# Tuning a minibinder against a DOD-type homing endonuclease domain

The target is a DOD-type homing endonuclease domain-containing protein from Actinomycetes.

Target sequence: MDKYAYLLGIYLGDGCVSPVSDPGKQVWALRIFCADAYPGLIDECVEAVRAIRPDNRIRLLPLTGCTEVNSHSKHWPCLLPQHGPGRKHDRPISLEAWQREAVSEYTENFVRGLIHSDGSRSTNRVRHRLKSGDRWYEYPRYFFTNESADIMRLFTDALDRLGIEWKRSNRNNISIAKKEAVARLDEFVGPKY

Starting binder: MSSSGKSREFSREIFRFILRKFLKNPEIIEKAKEEFGEDDLEKIFEDEDLFEKFLKFFNRLFR

Co-folded model of the target and the binder:
């Protein structure tokens, strides 16, 4: 279930489930769009998809600046019941009861998936001019950006469950900047690779 | 076309997870027996089409 919680997180950020164009078959494609800059995250996404549907072929389809991790199965809609027409921010998104239990038990895996897809870790550098000379301080921060109020709520609820402090920067952005909160995220997320 | 046991193994993992988390409510088990019958419930571990039907039933039950 840990690989499923991770997959659910990365799906909610960068994925979709759509029907395949063959009218005689009820086959669906899971498609996850991974930035080419992070080959390690592509590998983790592939391993999560393989853990859920090991008998189905996984395709890596090159796009401009990203790779689509693609898997065909008739069971993707029941495994990811949040699928639907249009953009996720244009429709309600809620977890089913079994998914809520999975996220409750594997909350770190779920948050890792969300940050790998729609989050980032960056380091701010601040110069302090002292009488002894310039001194540079590095302040790592996490950000999460999503246009869906529902997905944002799933993310902040998961952070609350883990006791990780956050602040809303605007309607679509969360900032995690407290040293203890960043250190806690670094235990199971860290920089993208 | 050979359906290996590996994908069924994950379907079994979800089914066991649901049973473990919701077993304390015997009403859920009783409703599942009414919907599928005891024979078909035993086959959920082996038949992914029955697993899909069960998961849809379970989702409706907990709306």

All structures and binding effects described here come from computation, and none is an experimental observation.

## Positions along helices 1 and 4

The first candidate swaps a residue in the binder's helix 4, Glu48Tyr. The starting design is the incumbent, or best so far, and its placement on the target is too uncertain to assign contacts. How does the swap compare?

Prediction: It ranks worse. Placement stays uncertain, so no contact explains the drop.

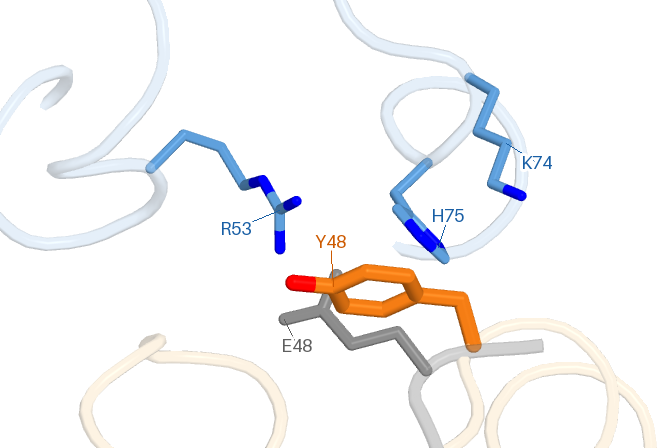
Glu48Tyr near target Arg53, Lys74 and His75, with the old side chain gray, the new one orange and target residues blue. Throughout, dashed lines are the polar contacts of just the one model drawn; the text follows the consensus of the predictions, so the two can differ.

What about Ser7Ala/Glu48Asp/Phe62Pro, at positions with no known partners in helix 1, helix 4 and the C-terminal tail?

Prediction: Computed binding goes down. The binder still has no dependable position, and no single swap can be blamed.

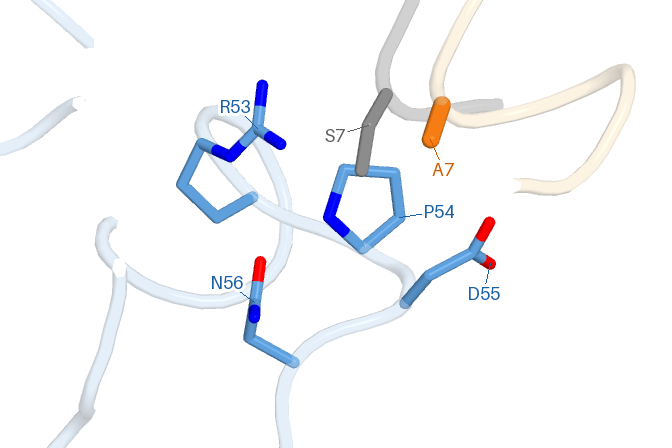
Ser7Ala beside target Arg53, Pro54, Asp55 and Asn56.

How does the still unplaced helix 1 respond to Phe10Tyr/Glu13Ala/Lys21Val?

Prediction: The calculation disfavors this candidate. No clear interface emerges to show why.

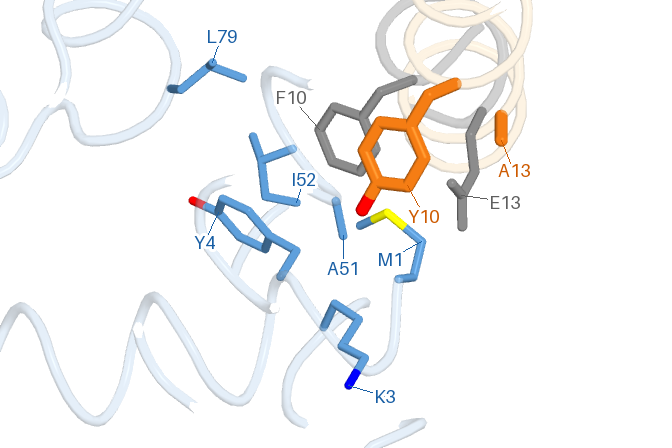
Phe10Tyr and Glu13Ala near target Met1, Tyr4, Ile52 and Leu79.

Binder Phe58, in helix 4, likewise has no assignable partner. What does Phe58Leu do?

Prediction: It ranks far better and becomes the incumbent. The binder now adopts a well-defined position, with Leu58 against target Trp98. Leucine probably keeps the site hydrophobic while fitting beside the indole more easily than a rigid phenyl ring.

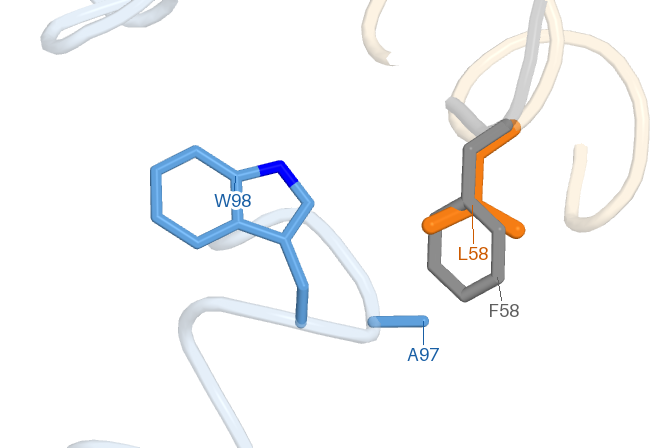
Phe58Leu beside target Ala97 and Trp98.

## Around the target's Pro54, Cys78 and Trp98

Binder Ser4 grazes target Asp55, binder Leu55 rests against Cys78 and Trp98, and binder Phe62 meets Ala97. What follows from Ser4Gly/Leu55Arg/Phe62Trp?

Prediction: Computed binding falls sharply, and the defined placement is lost. Putting arginine's charge into a hydrophobic contact is a plausible cause, though the swaps are not tested separately.

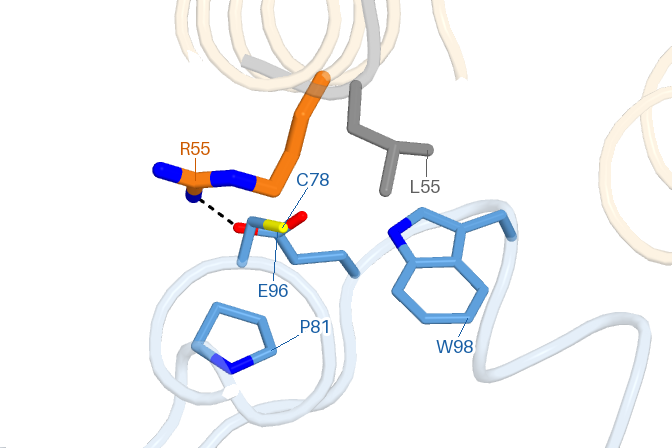
Leu55Arg near target Cys78, Pro81, Glu96 and Trp98.

In helix 1, binder Lys6 lies against target Pro54. Can Lys6Met take its place?

Prediction: The swap is strongly disfavored by the calculation, leaving no reliable binding arrangement. Methionine could also cover a proline, so that contact does not explain the loss. Lysine's charge may matter near target Asp55.

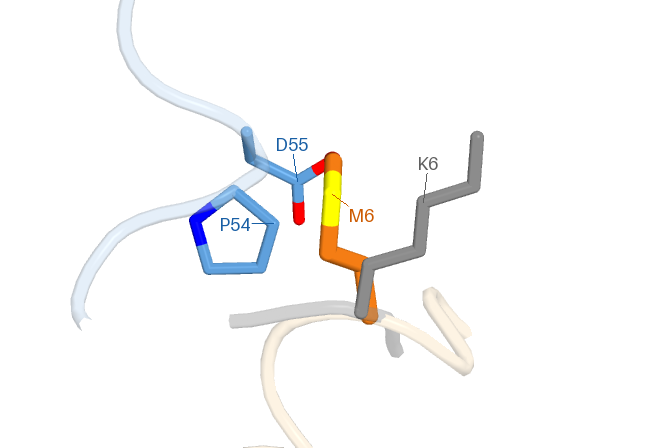
Lys6Met beside target Pro54 and Asp55.

Binder Glu48 forms a salt bridge with target Arg53 and touches His75, binder Glu52 touches Cys78, and binder Arg63 pairs with Glu96. How does Glu48Asp/Glu52Asp/Arg63Lys fare?

Prediction: This candidate is predicted to bind much more weakly and cannot be placed with confidence. Every charge is preserved, which suggests that reach, shape or aspartate's poorer fit in a helix is responsible.

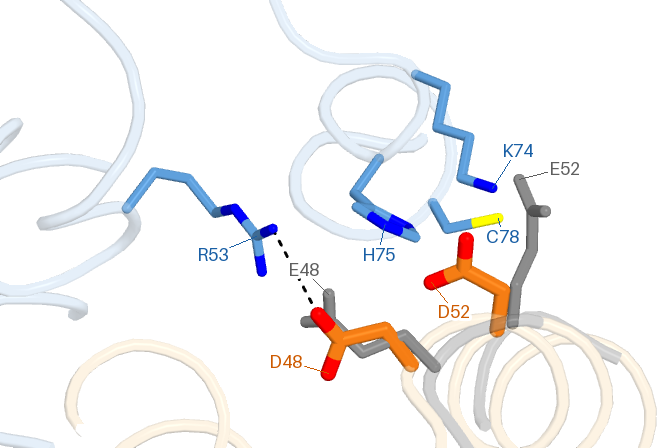
Glu52Asp and Glu48Asp near target Arg53, Lys74, His75 and Cys78.

Binder Leu61, just past helix 4, makes no lasting contact with the target. Does Leu61Ile matter?

Prediction: Computed binding goes down. Ile61 also stays clear of the target, but binder Phe10 loses its contact with target Tyr4. Branching close to the backbone may disturb the binder's own packing and shift helix 1.

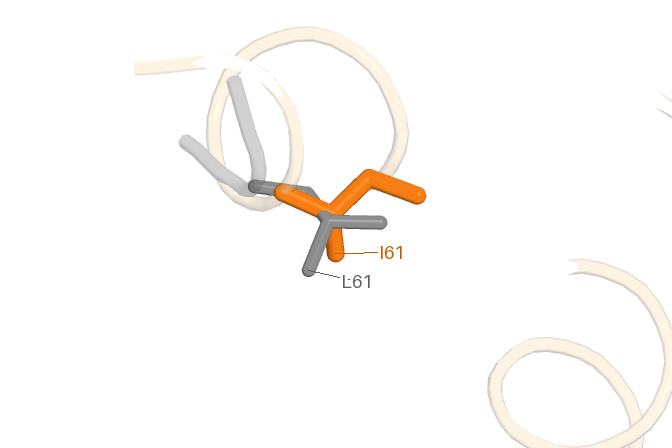
Leu61Ile, with no target residue close enough to draw.

## The target's Met1 and the stretch from Glu96 to Ala102

Binder Phe17, in helix 1, covers target Met1, Glu101 and Ala102. What is the effect of Phe17Asn?

Prediction: It is predicted to diminish binding greatly, and the binder's position becomes uncertain. A small polar amide probably cannot replace the broad nonpolar face that spans those residues.

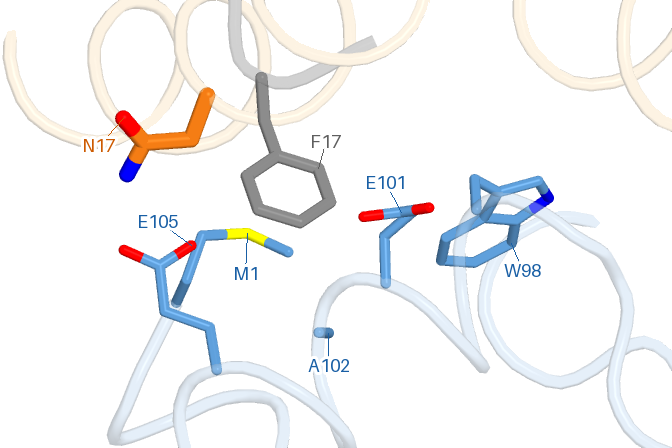
Phe17Asn near target Met1, Trp98, Glu101, Ala102 and Glu105.

Binder Glu13 lies against target Met1 and hydrogen-bonds to its backbone, and binder Phe51 brushes Leu79. Binder Asn59 touches Glu96 and hydrogen-bonds to Trp98. Where does Glu13Gln/Phe51Tyr/Asn59Lys rank?

Prediction: Far worse, with no trustworthy placement. Lysine cannot accept a hydrogen bond from tryptophan as asparagine can, and glutamine lacks glutamate's charge. Either change could contribute.

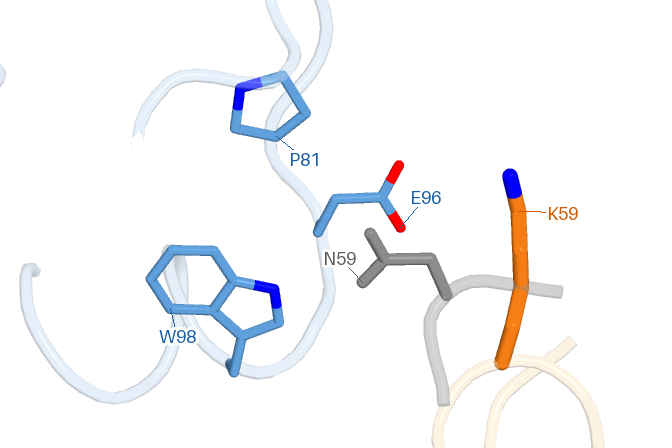
Asn59Lys near target Pro81, Glu96 and Trp98.

What happens with Glu13Met/Phe62Tyr/Arg63Trp, replacing the binder residues that meet target Met1, Ala97 and Glu96, respectively?

Prediction: Computed binding drops steeply and the interface is no longer defined. Giving up both the Met1 hydrogen bond and the Glu96 salt bridge is a likely cost, though the individual effects are unknown.

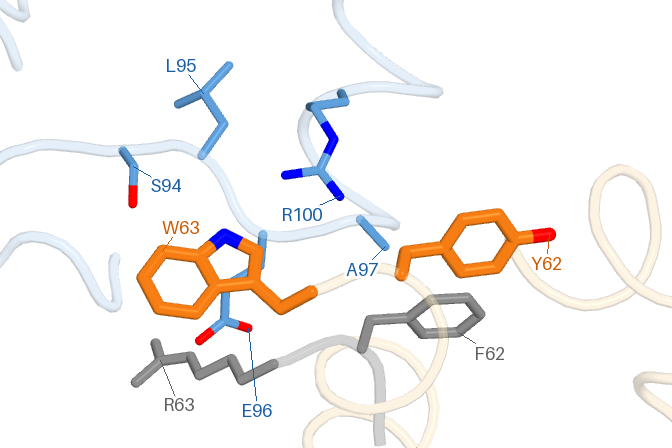
Phe62Tyr and Arg63Trp near target Ser94, Glu96, Ala97 and Arg100.

Binder Ile14, in helix 1, nestles against target Met1 and Trp98. How does its isomer do in Ile14Leu?

Prediction: The swap is predicted to boost binding, and this candidate is the new incumbent. Leu14 keeps the same partners, so the gain may reflect a snugger shape or leucine's greater preference for helices.

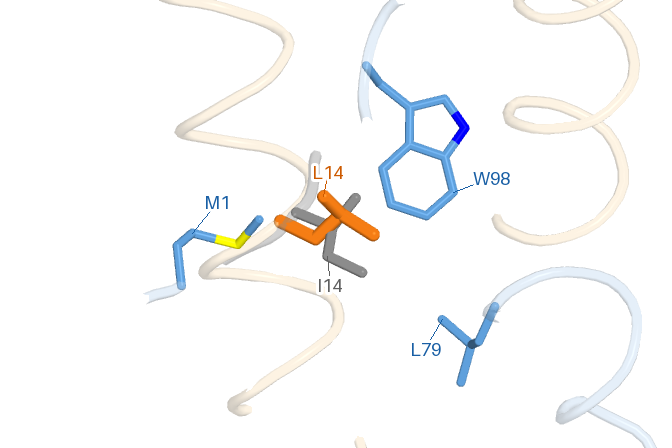
Ile14Leu near target Met1, Leu79 and Trp98.

## The Arg53–Asp55 loop and the Trp98 patch

Binder Ser3 skims target Asp55, binder Ser7 hydrogen-bonds with Arg53 and Asp55, and binder Phe62 leans on Ala97. What does Ser3Phe/Ser7Asp/Phe62Pro bring?

Prediction: The calculation favors it, and all three swaps carry forward. Phe3 has no consistent partner, and Pro62 only grazes target Ala97 and Arg100. Asp7 keeps backbone hydrogen bonds to the loop and gains a salt bridge with target Arg53, but sits near the like-charged Asp55.

Elsewhere, binder Glu48 loses target Arg53 and joins Phe51 at target His75, binder Glu52 trades Cys78 for a salt bridge with Lys74, and binder Phe10 leaves Leu79. The gain may come from this wider resettling, and no one swap can claim it.

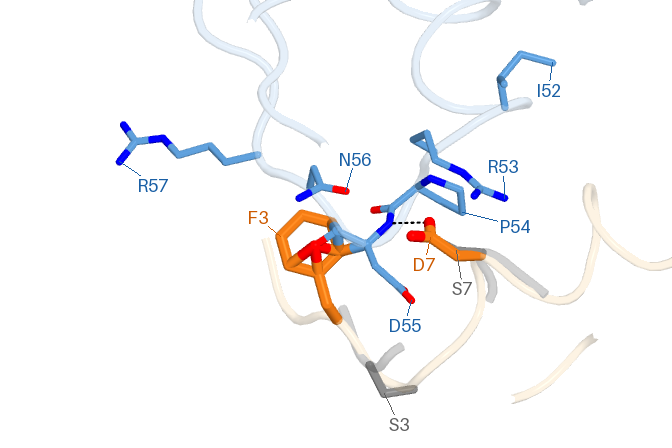
Ser7Asp and Ser3Phe near target Arg53, Pro54, Asp55 and Asn56.

Binder Ile18, in helix 1, contacts target Trp98, while Ala32 in helix 2 and Lys43 in helix 3 have no regular target partners. How does Ile18Phe/Ala32Phe/Lys43Arg compare?

Prediction: It is predicted to bind more tightly and takes over as incumbent. None of the new side chains holds a contact with the target, so the interface offers no explanation. Better packing within the binder is one possibility.

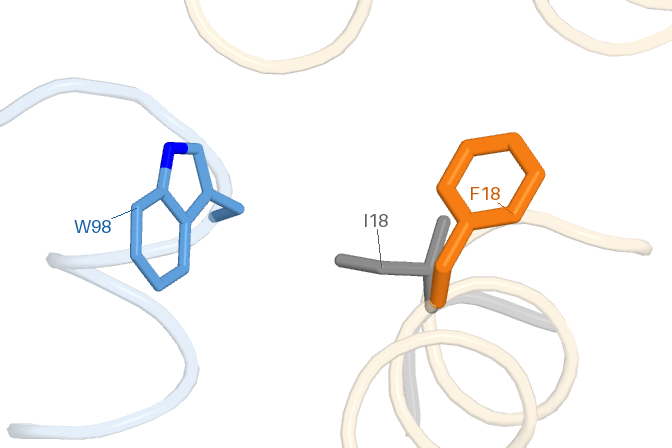
Ile18Phe near target Trp98.

Binder Leu14 meets target Met1 and Trp98, binder Leu55 meets His75, Cys78 and Leu79, and binder Leu58 meets Trp98. What results from Leu14Lys/Leu55Gln/Leu58Phe?

Prediction: The candidate ranks far worse and has no dependable placement. Two hydrophobic contacts turn polar, and position 58 regains the phenylalanine that fared poorly on its own. All three may contribute.

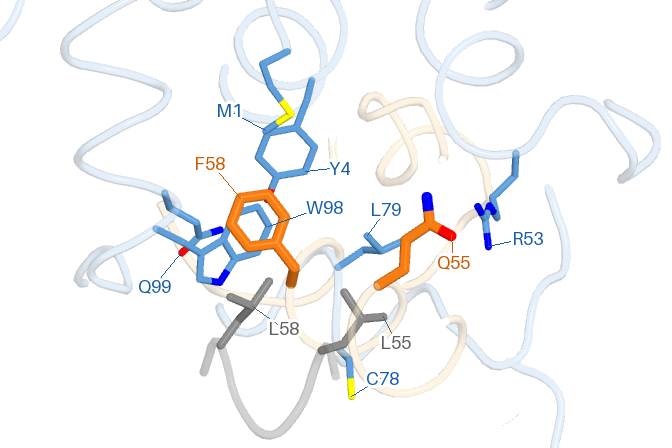
Leu55Gln and Leu58Phe, laid onto the earlier design's pose, near target Cys78, Leu79 and Trp98.

Binder Asp7 lies against target Arg53 and Asp55, making backbone hydrogen bonds despite the charge it shares with Asp55. What does the reversal Asp7Ser do?

Prediction: Computed binding is essentially unchanged, and the incumbent stays. Ser7 hydrogen-bonds to target Asp55, while binder Ser11 loses its bond to Arg53. Relief from repulsion may offset the lost contacts, and the tie suggests that Asp7 was not the main source of the earlier gain.

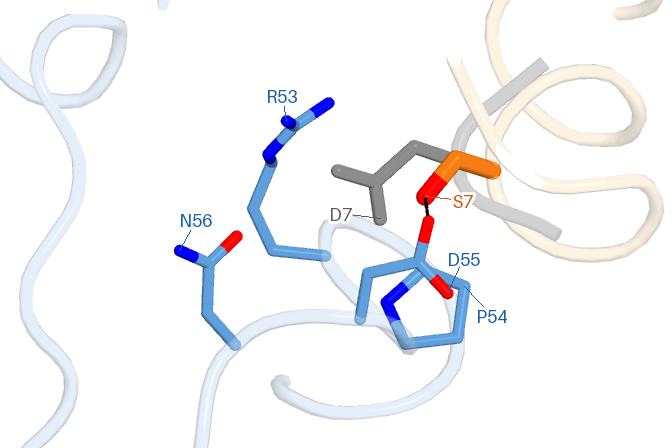
Asp7Ser beside target Arg53, Pro54, Asp55 and Asn56.

## The whole interface

The best design carries Ser3Phe/Ser7Asp/Ile14Leu/Ile18Phe/Ala32Phe/Lys43Arg/Phe58Leu/Phe62Pro. It ranks far better than the start and has a confidently modelled interface.

Final binder: MSFSGKDREFSRELFRFFLRKFLKNPEIIEKFKEEFGEDDLERIFEDEDLFEKFLKFLNRLPR

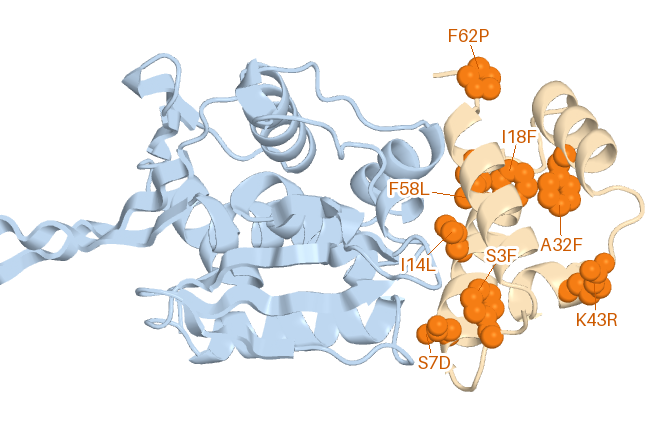
The final complex, with the target pale blue, the binder pale orange and side chains that differ from the start as orange spheres.

The predictions favor a hydrophobic center built from binder helices 1 and 4. Leucines at 14 and 58 meet target Trp98, and Phe17 covers target Met1, Glu101 and Ala102, each supported by a single swap. Binder Phe10, Phe22 and Leu55 extend this surface in the model, from target Tyr4 to Ala97 and Cys78.

Around that center, the favored designs keep polar partners. Binder Lys6 sits by target Pro54, Glu13 bonds to the target's Met1 backbone, and Asn59 bonds to target Trp98. Modelled salt bridges join binder Arg20 and Lys21 to target Glu105, binder Asp49 and Glu52 to Lys74, and binder Arg63 to Glu96, though none is tested alone. Binder position 7 accepts either serine or aspartate.

The calculations argue against phenylalanine at binder position 58, asparagine at 17, methionine at 6 and isoleucine at 61. Combined swaps also caution against polar or charged side chains at 14 and 55, and against replacing Glu13, Asn59 or Arg63.